Side-chain swaps in a helical minibinder against the Rex repressor

The target was the redox-sensing transcriptional repressor Rex from Terrilactibacillus, with this sequence: MLLNGQIPLATSERLPLYYRFLQRYAERGGKRISSSRFSELIQIDSATIRKDLSYFGTLGRKGYGYDVMHLIRFLGSVLKQDELKKMMLIGVGNLGTALLNYNFLKNNNTQITRAYDADPRKIGQRMVNLTVQSIHDLDYDDNRDIAAAILAVPQDQAQLVGEQIVKSGVKGILNFTPIRLALPNDVYIRHIDLSVELQTLIYLLNQKMEGNGNR

The starting design was a 63-residue minibinder: MSEEIEEEIGRLNILKAQAQDRLEYPENKGDDSEDNKDEISKLKEEIKILDERISELEEELRQ

Predicted starting complex, target first:
Amino acid sequence: MLLNGQIPLATSERLPLYYRFLQRYAERGGKRISSSRFSELIQIDSATIRKDLSYFGTLGRKGYGYDVMHLIRFLGSVLKQDELKKMMLIGVGNLGTALLNYNFLKNNNTQITRAYDADPRKIGQRMVNLTVQSIHDLDYDDNRDIAAAILAVPQDQAQLVGEQIVKSGVKGILNFTPIRLALPNDVYIRHIDLSVELQTLIYLLNQKMEGNGNR
Amino acid sequence: MSEEIEEEIGRLNILKAQAQDRLEYPENKGDDSEDNKDEISKLKEEIKILDERISELEEELRQ
């Protein structure tokens, strides 16, 4: 059993959060951080942080905590931030276009290198640095260099397109639709439920605008 | 600091884009029911709030 090869899912999900926080902390001049200070600032229990990092060996120095730049370089290596990750986008509606226009994954060294749509009015359009392809091309394209697919199609097409993505050989899906996909167990799916994010944001913004006086 | 503001603007634009897709979804455009009219009105208000917040951040970025 390789200890590093069997990292718990919860640990794996927290590593990008650690990486992003540490990058910002370093930008503000932070050079060293204890697990207790890290815990205080990111609101994750210090024992959890120590346990997460312990899966990768000894990264801290007793009495001195963690060297911030060392952690950044280490986590960058673990998260493969020095490798370009190629993505495909399925669905070039308003959401898909917004994802193409803004580097949503700026600090993850990720690039959308192909875009697909079923709408004849969109096929052939040049979007940013890509030409939109027919979704039928997905069945024939070589997808060995694609790390994951971004699923941004209308909800009534989500399951069928998800199945097509898997059939094309892609094993990672970033699902922006509200539909839970029923796909084989060897497919990694990350759900991004923007409706919940939007409702939460609107609630918080409305509370700020109303002030704090009377309820 | 300016990168954090730009990132937030990008996130808000993504949320706005999804709301816009919902408004353009054919079922919503073809359904005159009271529930559908309420959903359209809600989406339009949400887009307005997002636009206001994006504008505030864009002004902050210029300073």

The site on Rex was mostly helical. One stretch carried N94, L95, A98 and L99, with Y102 in a loop just beyond, and another presented a hydrophobic strip of L194, L198, L201, I202 and L205. Polar and charged groups, including Rex R24, E27, K106 and Q155, lay around the edges. The binder's first helix reached both stretches, while its second rested on the strip. All structures and effects on binding described here were computed, not measured. Each round was built on the best design so far, the current lead, and compared with it.

Round 1. The swaps were Q20->K and K42->R. Q20, on the binder's first helix, lay against Rex N94, and K42, on the second, only grazed Rex Q199. The variant was predicted to bind about as strongly as the starting design, which remained the current lead. K20 still leaned on N94, and R42 found no lasting partner. Lysine and glutamine both have a methylene stem, which may be all that the contact with N94 required.

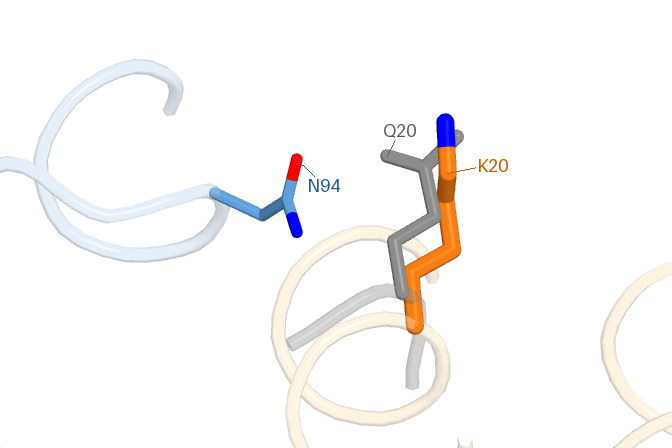
Q20->K beside Rex N94, with the old side chain in gray, the new one in orange and the target's residues in blue. These views use one predicted model apiece and draw its polar contacts as dashes; the text counts only contacts that most of the models share.

Round 2. P26->S replaced a proline in the binder's first helix that had no regular contact with Rex. Set against the current lead, its predicted binding was judged better, and S26 was carried forward. The serine did not engage the target either, although binder Q18 now packed against Rex L95. Removing proline frees the backbone and restores an amide hydrogen, so the helix may have settled a little differently, but no direct contact explained the gain.

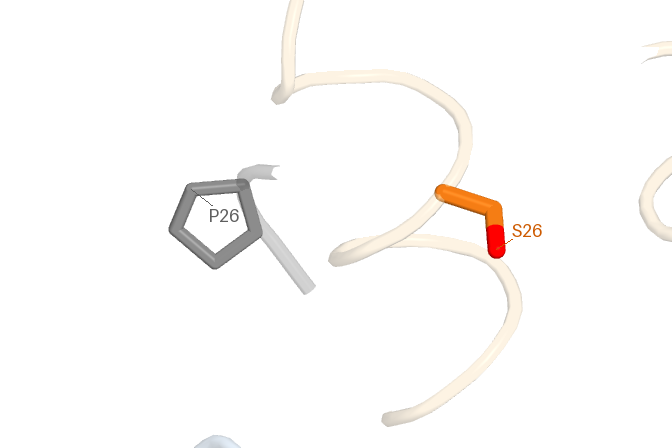
P26->S, with the old binder laid onto the new pose and no target residue near enough to draw.

Round 3. L15->N came with R22->F, both on the first helix. L15 had rested on Rex L194 and L198, and R22 had hydrogen-bonded to Rex S195. Modelled binding trailed that of the current lead, and both swaps were dropped. N15 kept L194 but lost L198, while F22 gave up the hydrogen bond and lay against Rex P178. Binder A17 gained contact with Rex L95, but binder N13 came away from Rex Y102 and binder I14 from Rex A98. An amide may have been a poor cover for the leucine strip, though the change at 22 could equally have been responsible.

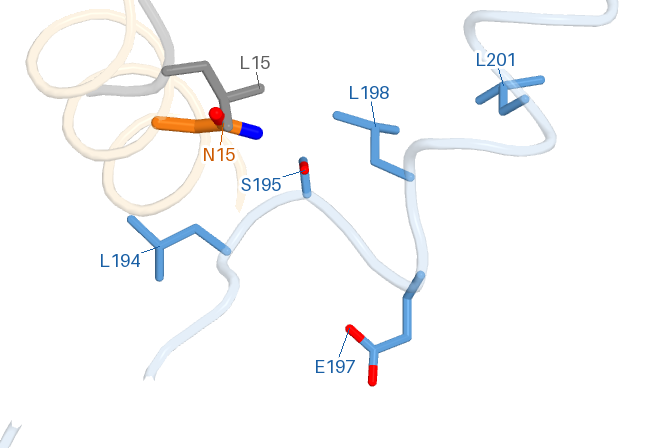
L15->N among Rex L194, S195, E197, L198 and L201.

Round 4. Q18->Y on the first helix was paired with E46->Q on the second. Q18 had touched Rex L95 and L194 and hydrogen-bonded to the backbone of Rex F176, while E46 had lain on Rex L198. The predicted effect was to improve binding, and both swaps joined the current lead. Y18 lost the hydrogen bond but spread across L95, L194, S195 and L198, bridging the two stretches of the site. Q46 added Rex I202 to its contact with L198. A broad ring among leucines and one less charge beside the hydrophobic strip were both plausible benefits, and the round could not separate them.

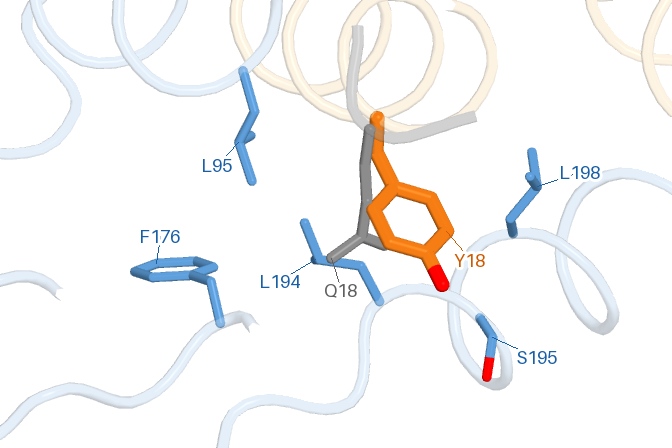
Q18->Y with Rex L95, F176, L194, S195 and L198.

Round 5. The swaps were A17->G and E52->R. A17, on the first helix, had sat against Rex N94, and E52, on the second, had just brushed Rex M209. The prediction, in short, was better binding, so both were kept. G17 made a backbone-to-backbone hydrogen bond with Rex L95, while R52 remained marginal. The gain came despite the loss of the salt bridges from binder E4 to Rex R28 and from binder E7 to Rex R24. Glycine usually costs a helix some stability, but here losing the methyl group may have let the two main chains approach. That was the likelier explanation, although the swap was not tested alone.

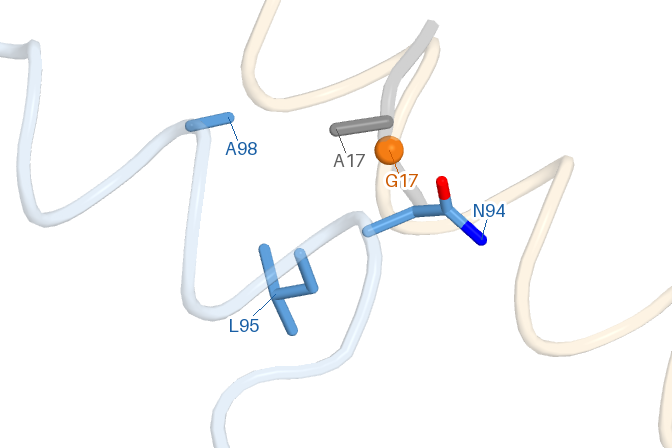
A17->G next to Rex N94, L95 and A98.

Round 6. Y18->N altered the binder residue that spanned Rex L95, L194, S195 and L198. The variant was predicted to bind far more weakly than the current lead and was discarded. It could not be placed reliably on the target, so there were no new contacts to read. As a lone swap, it showed how much the prediction depended on this position. Asparagine was probably too short and polar to cover leucines that tyrosine, and in part the longer glutamine, had reached.

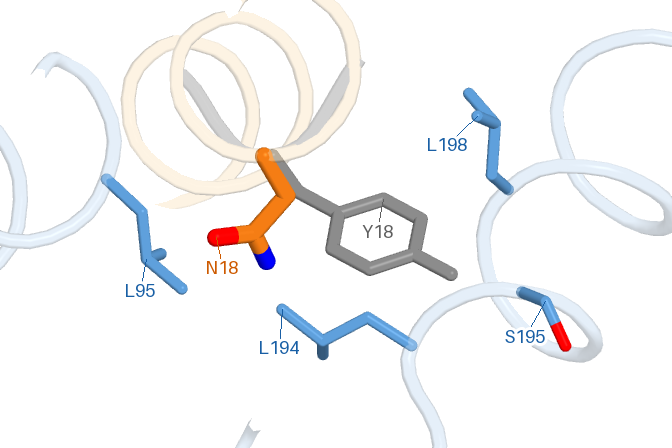
Y18->N, with the variant laid onto the earlier design's pose beside Rex L95, L194, S195 and L198.

Round 7. K42->E reversed the charge of the second-helix lysine that skimmed Rex Q199. Its computed binding was judged equivalent to that of the current lead, which stayed unchanged. E42 had no persistent contact with the target. Together with the arginine in round 1, this suggested a position that faced mostly solvent and accepted either charge.

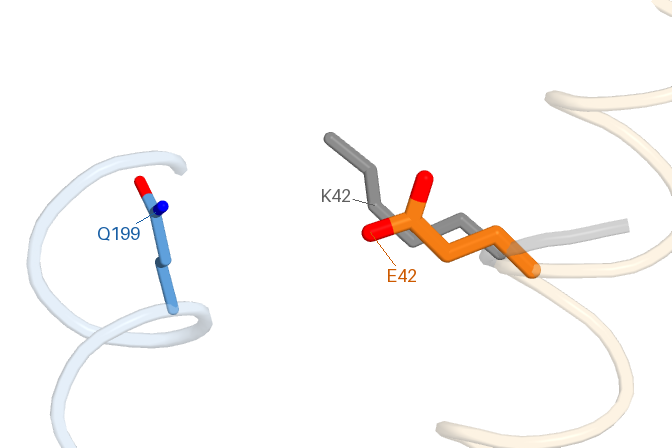
K42->E near Rex Q199.

Round 8. E39->Y and R52->E both fell on the second helix, where E39 had stood clear of Rex and R52 had only grazed Rex M209. Predicted binding resembled that of the current lead, and neither swap was adopted. Neither new side chain held on to the target. Elsewhere, binder R22 hydrogen-bonded to Rex Q155, and binder Y25 and K29 met Rex D156 through packing and a salt bridge respectively, without evident benefit. Since glutamate returned to 52 at no apparent cost, G17 looked more likely to have driven the gain in round 5.

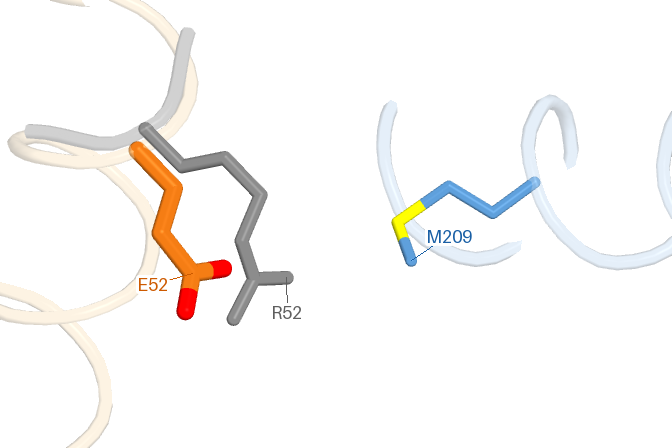
R52->E near Rex M209.

Round 9. G17->F was combined with L50->M. G17 had made the main-chain hydrogen bond to Rex L95, and L50, on the second helix, had packed against Rex L198 and I202. The expected effect was to reduce binding sharply, and the current lead stood. F17 lay on Rex N94 and A98 without that hydrogen bond, and M50 traded I202 for Rex L201. Binder I14 lost Rex L99 and Y102, and binder E7 lost its hydrogen bond to Rex N107. The ring probably wedged the first helix away from the target, though the methionine may have shared the blame.

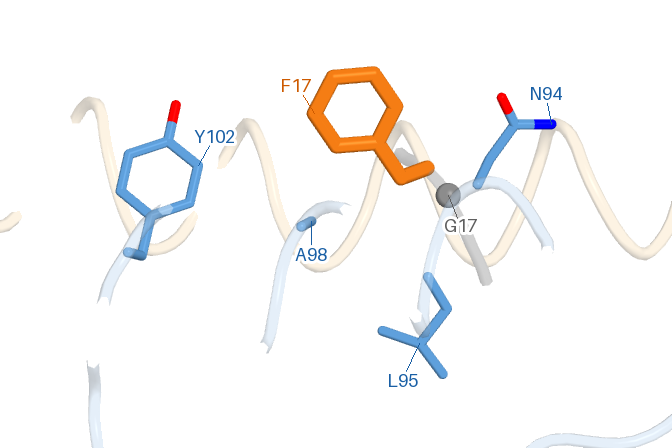
G17->F with Rex N94, L95, A98 and Y102.

Round 10. I14->E and E24->Q were both on the first helix. I14 had nestled against Rex A98, L99 and Y102, and E24 had hydrogen-bonded to Rex N94. In brief, the prediction was much worse binding, and the pair was rejected. The variant had no dependable modelled position on Rex. Burying a carboxylate in a hydrophobic patch is costly, whereas glutamine can still hydrogen-bond, so I14->E was the stronger suspect.

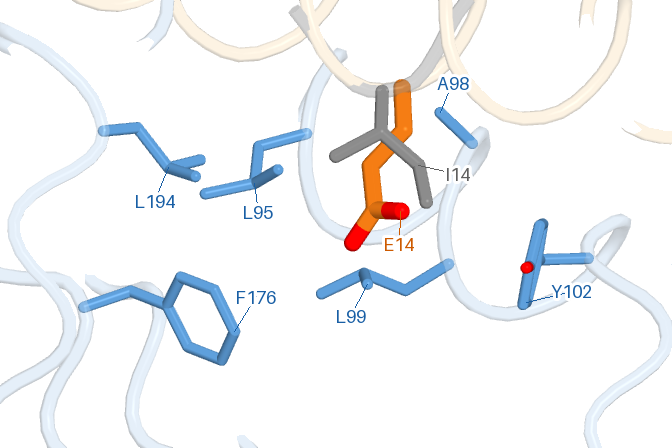
I14->E, with the variant laid onto the earlier design's pose among Rex L95, A98, L99, Y102, F176 and L194.

Round 11. L12->E and L15->I changed two leucines of the first helix. L12 had touched Rex L201, and L15 had covered Rex L194, E197 and L198. The variant was predicted to bind about as well as the current lead and did not replace it. E12 still lay against L201, presumably through its stem. I15 shifted from L194 to L201 while keeping E197 and L198, and binder A19 and L50 picked up Rex L198 and L201 respectively. The strip seemed able to accommodate a differently branched side chain through modest repacking.

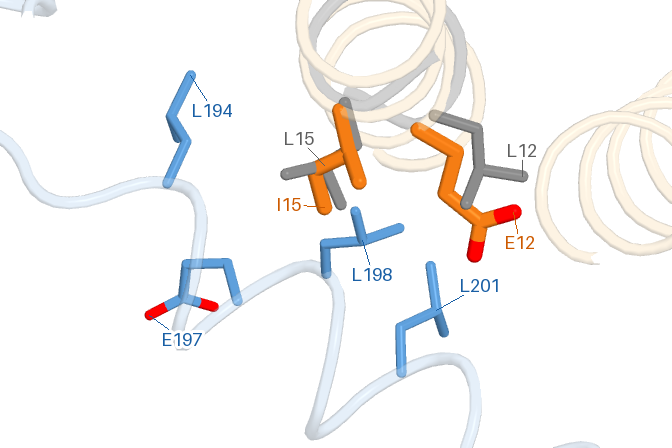
L15->I and L12->E against Rex L194, E197, L198 and L201.

Round 12. R11->K came with E24->S, again on the first helix. R11 had made only glancing contact with Rex Y102, and E24 had hydrogen-bonded to Rex N94. Modelled binding was judged on a par with the current lead, so neither swap was kept. K11 was as peripheral as the arginine, and S24 no longer reached N94. That hydrogen bond thus appeared dispensable, which pointed further toward I14->E as the trouble in round 10.

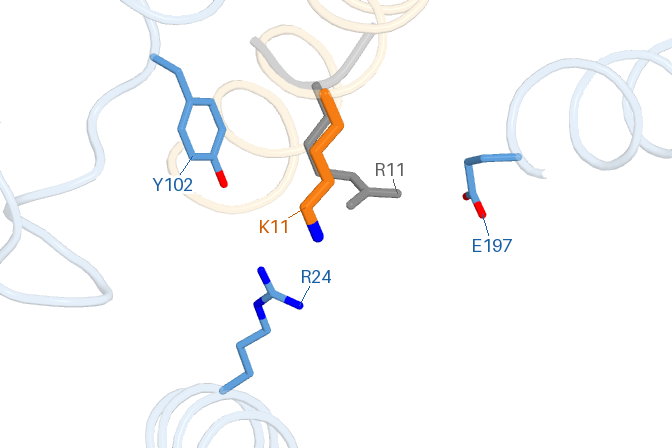
R11->K with Rex R24, Y102 and E197.

Round 13. R11->H was tried alone, replacing the binder arginine at the fringe of Rex Y102. Its predicted binding matched that of the current lead, which was retained. H11 both packed against Y102 and hydrogen-bonded to it. The added contact brought no clear advantage, perhaps because an exposed hydrogen bond largely replaces one to water.

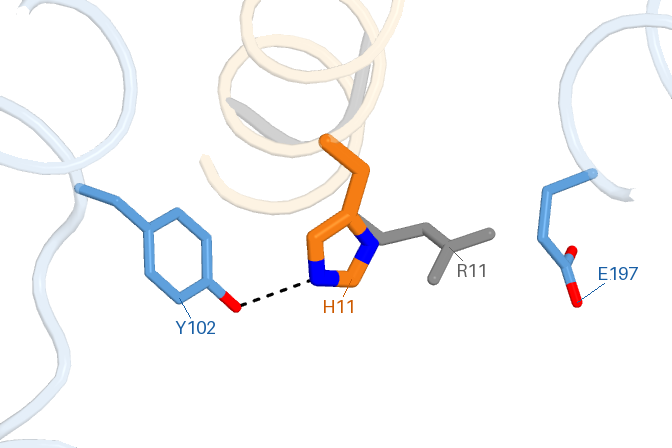
R11->H beside Rex Y102 and E197.

Round 14. The swaps were E4->Q and I49->V. E4, early in the first helix, had sat near the like charge of Rex E27, and I49, on the second, had rested on Rex I202 and L205. They did essentially nothing to computed binding and were not carried forward. Q4 removed the charge pairing and just brushed Rex R28, V49 kept both hydrophobic partners, and binder E7 lost its bond to Rex N107. Valine was apparently large enough, and the repulsion was probably weak at this exposed edge.

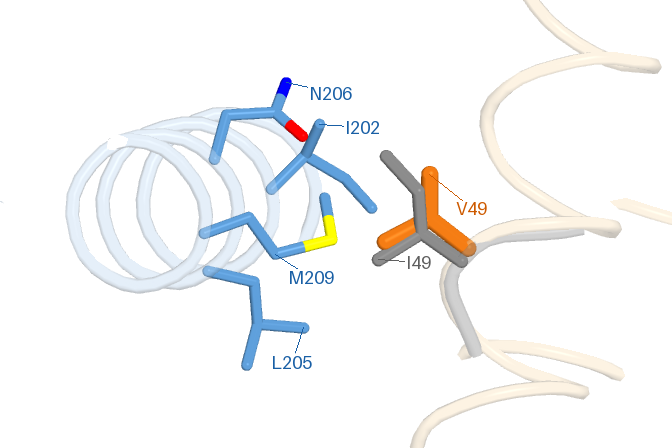
I49->V with Rex I202, L205, N206 and M209.

Round 15. L15->T was paired with Y25->F on the first helix. L15 had lain across Rex L194, E197 and L198, and Y25 against Rex Q155. The short version was no predicted change, and the current lead stayed. T15 packed on Rex L198 and L201, while F25 kept Q155 without needing a hydroxyl. Binder A19 and L50 gained the same contacts as in round 11, and the bond from binder E7 to Rex N107 was again absent. Threonine's methyl group may have preserved the L198 contact that asparagine had lost in round 3.

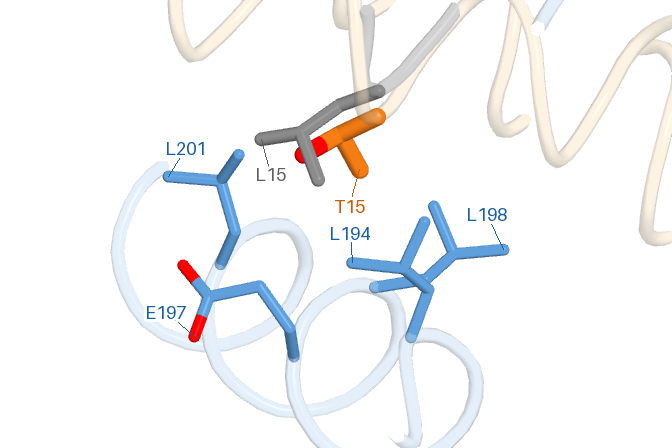
L15->T against Rex L194, E197, L198 and L201.

Round 16. E3->Q and I14->Y both lay on the first helix. E3 had formed a salt bridge with Rex K106, and I14 had packed against Rex A98, L99 and Y102. The variant was predicted to bind less strongly than the current lead and was set aside. Q3 lost the salt bridge and only skimmed Rex E27, while Y14 left the isoleucine's partners for Rex F104 and L194. Binder N13 gained contact with Rex Y102, but the hydrogen bonds from binder E7, G17 and E24 to Rex N107, L95 and N94 all disappeared. The ring was probably too bulky and displaced the helix, though the lost salt bridge may also have counted.

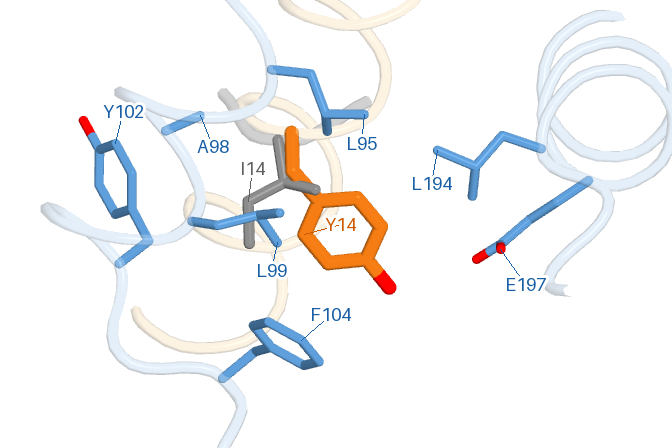
I14->Y among Rex L95, A98, L99, Y102, F104, L194 and E197.

The best design overall was the one from round 5, carrying A17->G, Q18->Y, P26->S, E46->Q and E52->R. It was predicted to bind far better than the starting design, with a confidently modelled interface. Its sequence was: MSEEIEEEIGRLNILKGYAQDRLEYSENKGDDSEDNKDEISKLKEQIKILDRRISELEEELRQ

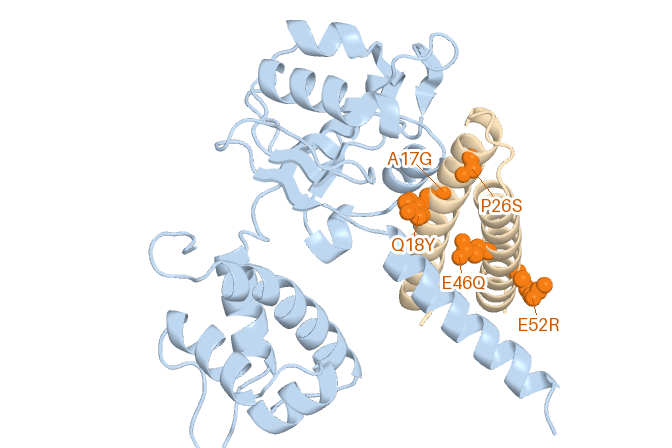
The final complex, with Rex in pale blue, the binder in pale orange and the side chains that differ from the start as orange spheres.

For this target, the predictions favored a first helix seated closely through binder positions 14, 17 and 18. Position 14 suited a medium-sized aliphatic side chain against Rex A98, L99 and Y102. Position 17 did best as glycine, meeting the backbone of Rex L95, and position 18 as a tyrosine reaching from L95 to L194 and L198. Binder D21 hydrogen-bonded to Rex N94 and the neighbouring backbone in both the starting and final designs, but was never varied. Along the hydrophobic strip of Rex, the models favored nonpolar surface at binder positions 15, 49 and 50, with an uncharged glutamine at 46. There was some latitude, since isoleucine or threonine served at 15 and valine at 49. Away from the contacts, serine was preferred to proline at 26.

The changes to avoid were a short polar residue at 18 and, on the evidence of paired swaps, bulk at 17, a charge or large ring at 14, and possibly asparagine at 15. Binder positions 4, 11, 12, 20, 24, 25, 39, 42 and 52 appeared tolerant of what was tried. Predicted binding seemed to depend much more on a close fit at the hydrophobic centre than on extra polar contacts around the rim.